Client: What is the target, and where does the binder sit?

Consultant: It is a PUA domain-containing protein from Sulfolobaceae, possibly just one domain of it. The binder, a nanobody, sits against a patch of helices and loops. All structures and binding effects here are computed rather than measured.

Client: These are the sequences, numbered sequentially rather than by an antibody scheme.

Target: MKEFVTYPEKVSEFDFFYLKNIFAYQFGYDIADCVFDNSNSFFIQRSINTNRIRNILIDNNLFLVLRAQDNLFSLTLDSAKKIKMCSKPPRFRVIIPYDIAKVVRYSGNVFAKHVIEVDKSLRAGDQVIVVDSDDNIVAVGRLKLSAEEIIEYKRGVAVIVKERNKNEGNP

Starting nanobody: EVQLVESGGGQVETGGSLRLSCQASGSIYPISVMAWFRQRPGKEREFVATIDISSGSTTYGSSVKGRFTISRDNAKSTVYLQMNSLKPEDTAVYYCYAETEYDPSWGQGTQVTVSS

Structure prediction before any mutation:
Amino acid sequence: MKEFVTYPEKVSEFDFFYLKNIFAYQFGYDIADCVFDNSNSFFIQRSINTNRIRNILIDNNLFLVLRAQDNLFSLTLDSAKKIKMCSKPPRFRVIIPYDIAKVVRYSGNVFAKHVIEVDKSLRAGDQVIVVDSDDNIVAVGRLKLSAEEIIEYKRGVAVIVKERNKNEGNP
Amino acid sequence: EVQLVESGGGQVETGGSLRLSCQASGSIYPISVMAWFRQRPGKEREFVATIDISSGSTTYGSSVKGRFTISRDNAKSTVYLQMNSLKPEDTAVYYCYAETEYDPSWGQGTQVTVSS
Repeated sequence: MKEFVTYPEKVSEFDFFYLKNIFAYQFGYDIADCVFDNSNSFFIQRSINTNRIRNILIDNNLFLVLRAQDNLFSLTLDSAKKIKMCSKPPRFRVIIPYDIAKVVRYSGNVFAKHVIEVDKSLRAGDQVIVVDSDDNIVAVGRLKLSAEEIIEYKRGVAVIVKERNKNEGNP
Repeated sequence: EVQLVESGGGQVETGGSLRLSCQASGSIYPISVMAWFRQRPGKEREFVATIDISSGSTTYGSSVKGRFTISRDNAKSTVYLQMNSLKPEDTAVYYCYAETEYDPSWGQGTQVTVSS
């Protein structure tokens, strides 16, 4: 279902701190300060139907999506990169082998048996950054199994991939 | 669990062609992704090609792009790797890989040897 959004507008001071607080709840205050600490101009788009904030933009690129159902963020590759820069592995990460990452960049999901390490605080439904063994972003997605389940079961889909980083750099 | 059986390996001269097959069986769930990997002697396993079974979308490793083609026959639950313009550096054990919604599986591998 398509959702129509407004033309981008510069975020107000009130909405900036509102969004930062949601982000801090979801990802921690230290990461939120790092991600929302810059002088970059954030823009927002609102749902035309509800007037709720929907999209957060940096430099005309989608940075975050605010979900209507739970008022939490879905990540993009750009916001995942920023979270990665603002944190150390394995925080908010699922780590997979380099060769398996090549498949995941283009198709499929992440399976629990391939997970080298995962942030132990994560629960099913959480947004997660899939990285290879060198901490390069492979994908972003939603955790289907909690970190505890991934470690204990070592079976089934661990991450449902939502956006893939097809930019591999060098072969 | 999905069982993967590779075939079509063998010895071929430089510049030649070879076609690998991987037949999947024993899965109660649809296969969503299939891929080929290879491992050269003394080297780490490396990605060769992948195909999304539903869309048919394909992707290749840089060292084989333009020379290798992955394709599928969904009716036979089989994926092929057509290898053209073979070089000695293509000598490796080639492994089939498959994913369902629940589990990935690996084949036992098939040897490809490219002689000068």

What touches what?

Consultant: The binder's framework residues Phe37, Arg45, Phe47 and Trp106 meet the target's helical stretch from Asp99 to Val103. Its CDR1 touches target Ser107, CDR2 touches Tyr106, and CDR3 lies against Phe111, Lys113 and His114.

Client: Would mutating the binder with Val33→Arg/Tyr97→Phe/Tyr102→Arg leave binding unaffected?

Consultant: No, predicted binding drops sharply. In the parent sequence, Val33 in CDR1 rests on target Ser107, while in CDR3 Tyr97 meets target His114 and Tyr102 grazes Phe111. The mutant has no reliable pose. Long, charged arginines may fit poorly here, but no mutation is isolated.

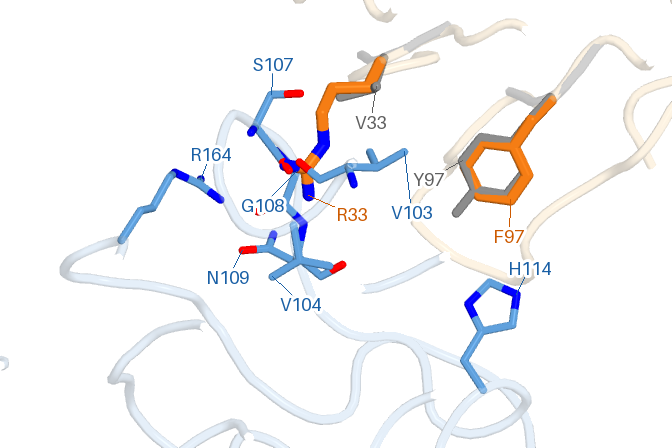
Val33→Arg/Tyr97→Phe overlaid on the earlier pose near target Ser107 and His114, with old side chains gray, new ones orange and target residues blue. Only one of the repeated predictions is pictured each time, with dashes for its possible hydrogen bonds; only those that persist from model to model count as bonds in the text.

Client: Does Ser32→Asp/Thr58→Ala/Pro104→Ala retain less affinity than the parent sequence?

Consultant: Yes, far less is predicted. Pro104 in CDR3 normally lies against target Phe111, Lys113 and His114, whereas Ser32 in CDR1 and Thr58 in CDR2 make no lasting contact. The mutant cannot be placed confidently, leaving the cause open.

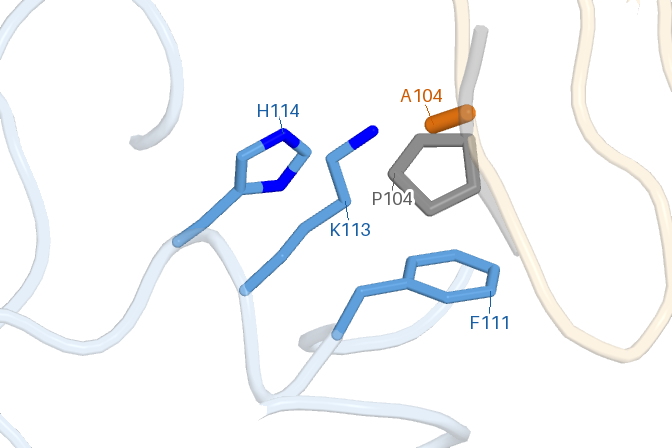
Pro104→Ala beside target Phe111, Lys113 and His114.

Client: What's Thr59→Leu/Asp103→His/Pro104→His likely to do?

Consultant: Likely diminish binding greatly, with no dependable pose. It replaces Thr59 in CDR2, which touches target Tyr106, and puts two bulky rings beside target Phe111. Crowding is plausible, as is the loss of Asp103's negative charge near target Arg155.

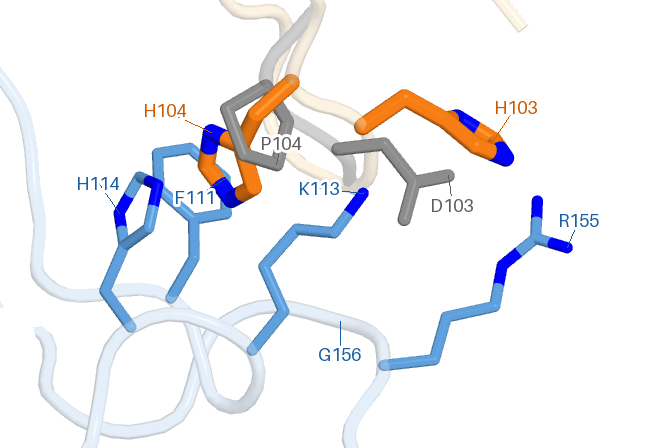
Asp103→His/Pro104→His overlaid on the earlier pose near target Phe111, Lys113 and Arg155.

Client: Does Thr100→Asp/Tyr102→Ser strengthen the binder's hold?

Consultant: Yes, predicted binding strengthens, and this becomes the parent sequence. Both CDR3 positions only brush target Phe111, before and after. However, binder Asp103 gains a hydrogen bond to the backbone of target Gly156, so the pair may help by letting the loop settle differently.

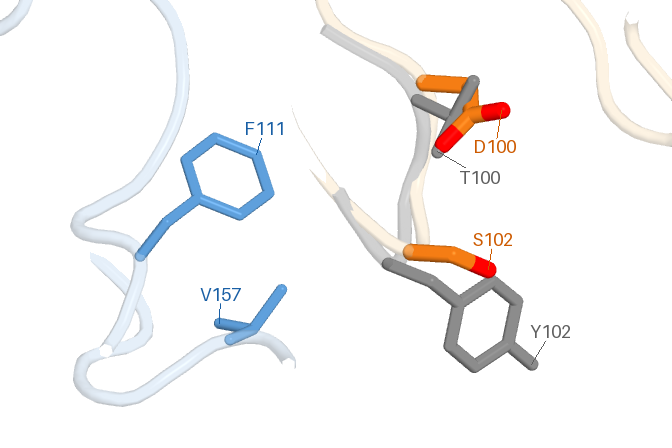
Thr100→Asp/Tyr102→Ser near target Phe111 and Val157.

Client: Would Ala35→Leu/Thr58→Gly/Pro104→Ala leave binding unchanged?

Consultant: No, predicted binding rises, and all three carry forward. In CDR1, Leu35 packs against target Val103 and Ser107, where alanine only skimmed Val103. Ala104 keeps the contact with target Phe111 and adds a backbone hydrogen bond to Lys113, perhaps because alanine has the backbone NH that proline lacks. Gly58 makes no steady contact, and binder Arg45 loses its salt bridge to target Asp99. The credit belongs to the combination.

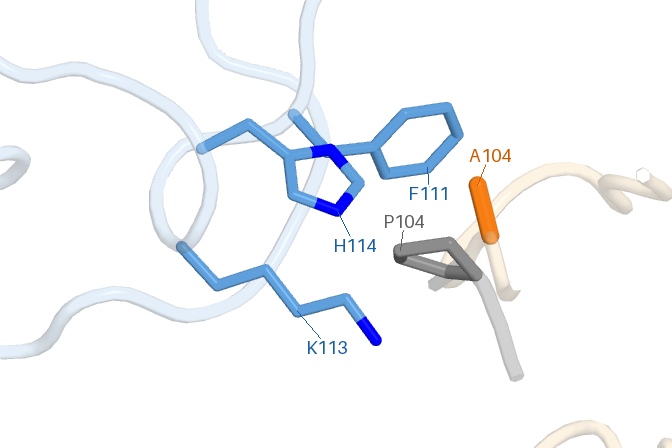
Pro104→Ala with target Phe111, Lys113 and His114.

Client: Does Asp103→Ser/Ala104→Gly have less affinity than this parent sequence?

Consultant: Yes, much less is expected. Asp103 now forms a salt bridge with target Lys113, which neutral serine cannot. Gly104 keeps the backbone bond but, lacking a methyl group, stops packing against target Phe111. Binder Glu1 picks up Lys113, apparently without compensating.

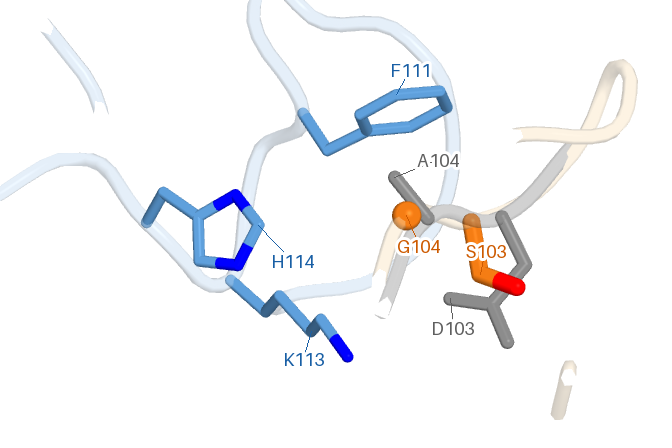
Asp103→Ser/Ala104→Gly near target Phe111, Lys113 and His114.

Client: What should Leu35→Ala/Ile53→Leu/Ser102→Tyr do to binding?

Consultant: Likely reduce it considerably. Ala35 gives up leucine's contacts with target Val103 and Ser107, position 53 in CDR2 stays off the interface, and Tyr102 only brushes the target despite its size. Binder Ser105 also loses a hydrogen bond to target Lys113. Which mutation matters most is unclear.

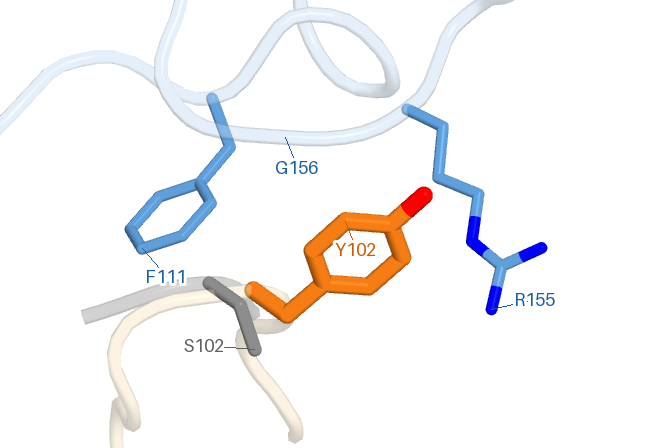
Ser102→Tyr near target Phe111, Arg155 and Gly156.

Client: Does Leu35→Tyr/Tyr97→Thr/Asp103→Tyr tighten binding?

Consultant: No, predicted binding gets far weaker, and no convincing pose emerges. The mutant removes the Tyr97 ring from target Val103 and His114, takes away Lys113's acidic partner, and may overfill the space at binder position 35.

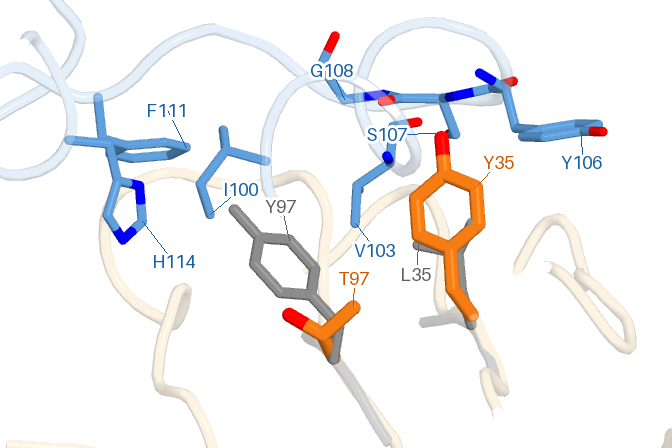
Leu35→Tyr/Tyr97→Thr overlaid on the earlier pose near target Val103, Ser107 and His114.

Client: Is binding indifferent to Leu35→Trp/Glu99→Trp/Ala104→Asp?

Consultant: No, it is predicted to fall steeply. Binder Glu99 in CDR3 normally hydrogen-bonds to the backbone of target Asn109 and lies against Gly108 and Phe111. Tryptophans there and at 35 may be too bulky, and Asp104 brings charge beside that aromatic ring. The pose is too uncertain to tell.

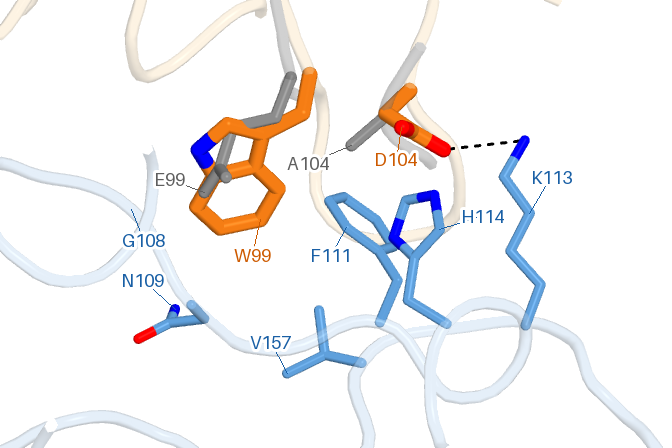
Glu99→Trp/Ala104→Asp near target Asn109, Phe111 and Lys113.

Client: Does Leu35→Trp/Tyr97→Val retain less affinity?

Consultant: Yes, far less by prediction, with no trustworthy pose. Both parent residues touch target Val103. Enlarging one and shrinking the other may spoil that fit, and valine probably cannot reach target His114 as tyrosine does.

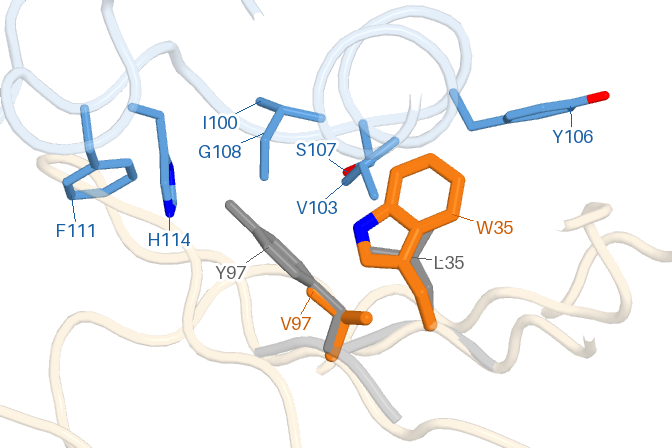
Leu35→Trp/Tyr97→Val overlaid on the earlier pose near target Val103 and His114.

Client: What's the likely effect of Leu35→Gln/Ser102→Arg/Ala104→Val?

Consultant: A large predicted loss, with the binder's placement unresolved. Glutamine puts a polar group where leucine meets hydrophobic target Val103, arginine adds positive charge to a loop near Lys113, and branched valine may crowd Phe111. Any could contribute.

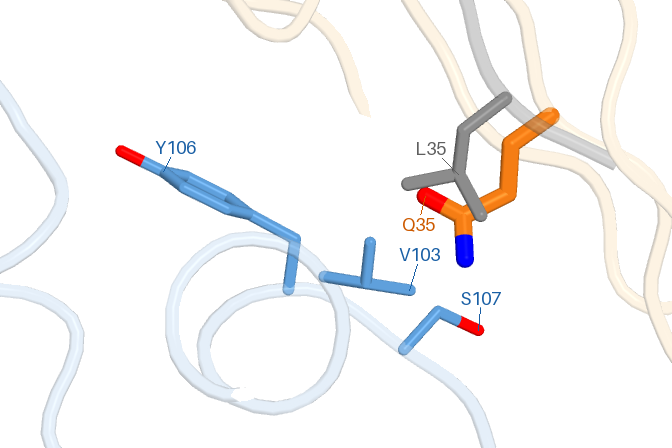
Leu35→Gln beside target Val103, Tyr106 and Ser107.

Client: Does Tyr97→Arg/Ser105→Gly strengthen the hold?

Consultant: No, the modelled hold is much weaker, and no pose is credible. Arginine replaces the ring against target Val103 and His114 with a positive chain, while glycine removes the hydroxyl of Ser105, a residue that hydrogen-bonds to target Lys113. Both changes seem ill suited to this patch.

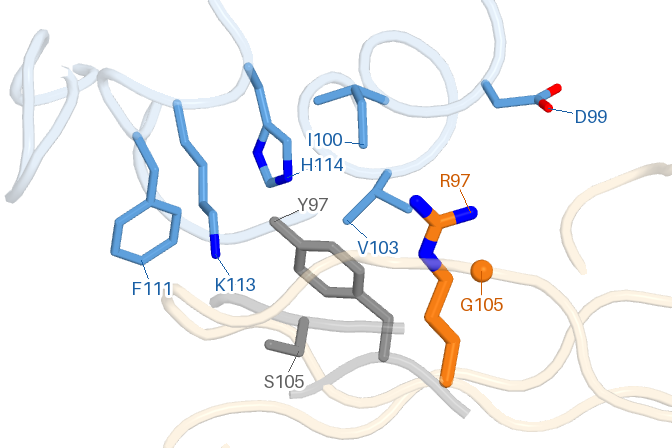
Tyr97→Arg/Ser105→Gly near target Val103, Lys113 and His114.

Client: Would Tyr97→Asp/Ser102→Asp/Asp103→Ile leave binding as it is?

Consultant: No, predicted binding plunges, without a firm pose. Tyr97's packing ring goes, and isoleucine cannot pair with target Lys113. The new aspartates do not rescue the mutant, suggesting that the placement of negative charge matters more than its amount.

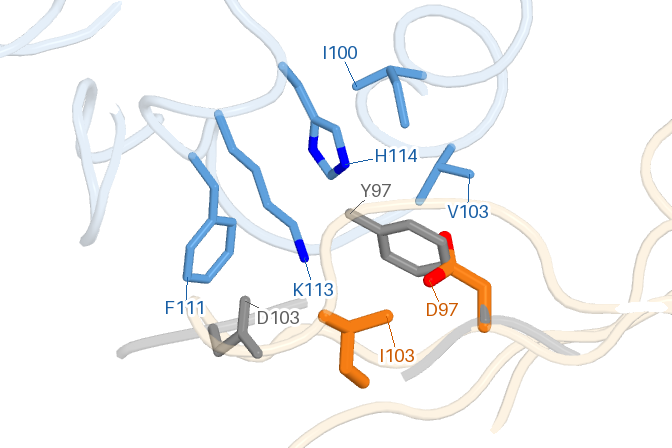
Tyr97→Asp/Asp103→Ile overlaid on the earlier pose near target Val103, Lys113 and His114.

Client: Does Leu35→Ala/Asp103→Ser have less affinity than the parent sequence?

Consultant: Yes, much less is computed. Ala35 hardly reaches target Val103, and Ser103 forfeits the salt bridge to target Lys113. Binder Ser105 loses its bond to that lysine too. Both mutants carrying Ser103 fare badly, which points to the aspartate without proving its role.

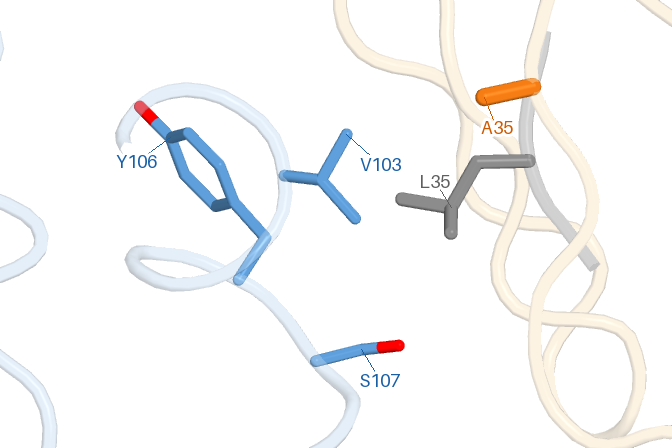
Leu35→Ala beside target Val103, Tyr106 and Ser107.

Client: What's Leu35→Ala/Ile53→Met/Ser102→Leu likely to do?

Consultant: Likely enhance binding, making this the parent sequence. Ala35 again only skims target Val103, Met53 has no steady contact, and Leu102, like serine, just brushes the target. But the pose shifts: binder Phe37 trades target Lys102 for Asp99 and Ile100, and binder Val33 moves from Gly108 to Ser107. The mutated residues' own contacts don't explain the gain, though leucine at 35 is evidently dispensable in this setting.

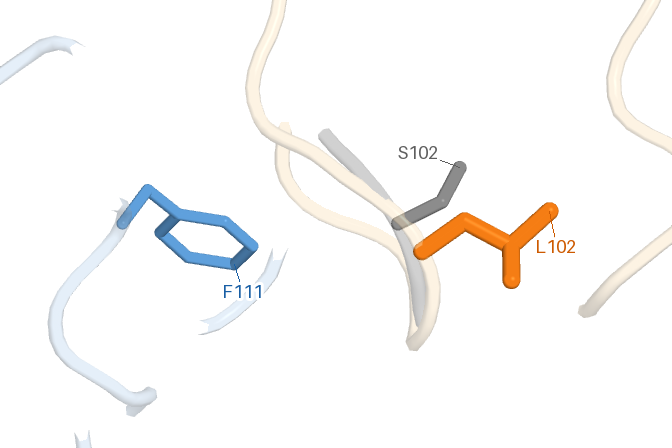
Ser102→Leu near target Phe111.

Client: Does Val33→Ile/Glu99→Gly/Ala104→Asp strengthen binding?

Consultant: No, predicted binding weakens greatly. Ile33 adds a contact with target Val103, and Asp104 gains a salt bridge to Lys113 and a hydrogen bond to His114. Yet Gly99 loses glutamate's hold on target Asn109 and Phe111, and binder Ser57 loses a backbone bond to target Tyr106. Those losses may outweigh the additions.

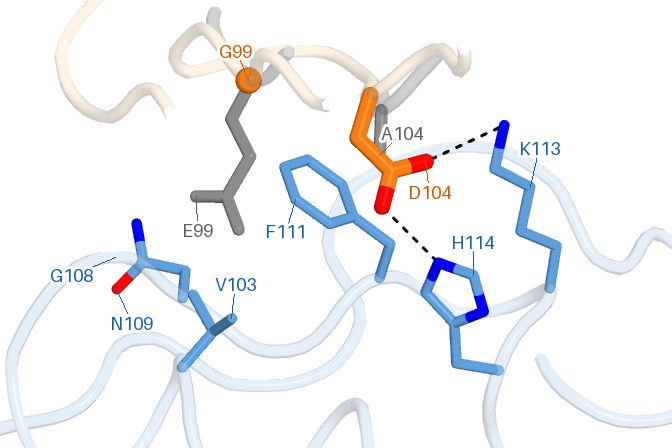
Glu99→Gly/Ala104→Asp near target Asn109, Phe111, Lys113 and His114.

Client: Which design comes out best overall?

Consultant: The one carrying Ile53→Met/Thr58→Gly/Thr100→Asp/Tyr102→Leu/Pro104→Ala relative to the start. Its predicted binding is far better, with a confidently modelled interface.

Final nanobody: EVQLVESGGGQVETGGSLRLSCQASGSIYPISVMAWFRQRPGKEREFVATIDMSSGSGTYGSSVKGRFTISRDNAKSTVYLQMNSLKPEDTAVYYCYAEDELDASWGQGTQVTVSS

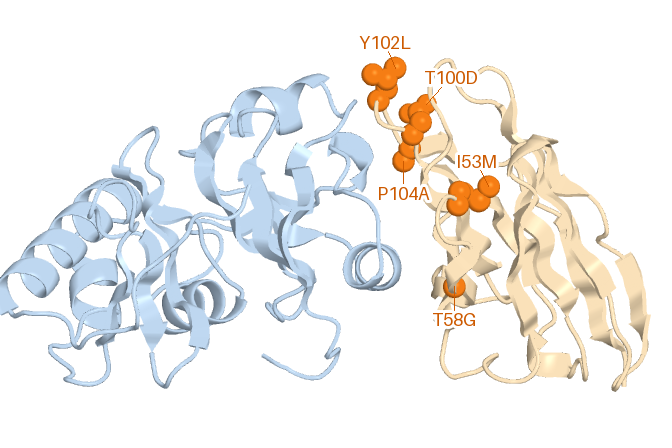
The final complex, with the target pale blue, the binder pale orange and side chains that differ from the start as orange spheres.

Client: So what does this target want from a binder?

Consultant: The predictions favor aromatic Phe37, Phe47 and Trp106 over the target's Asp99 to Val103 stretch, with Arg45 pairing with Asp99. Binder Val33 covers target Ser107, while Thr50, Ser57, Gly58 and Thr59 hold target Tyr106 through packing and hydrogen bonds. In CDR3, they favor Tyr97 against target His114, Glu99 reaching Asn109's backbone, acidic Asp103 for Lys113, and small Ala104 against Phe111 with its backbone free to bond. Alanine or leucine can serve at binder position 35, and serine or leucine at 102, depending on context.

They disfavor aromatics or glutamine at 35, arginine at 102, and replacing Tyr97, Glu99 or Asp103. Every mutant combines several mutations, so these preferences remain inferences.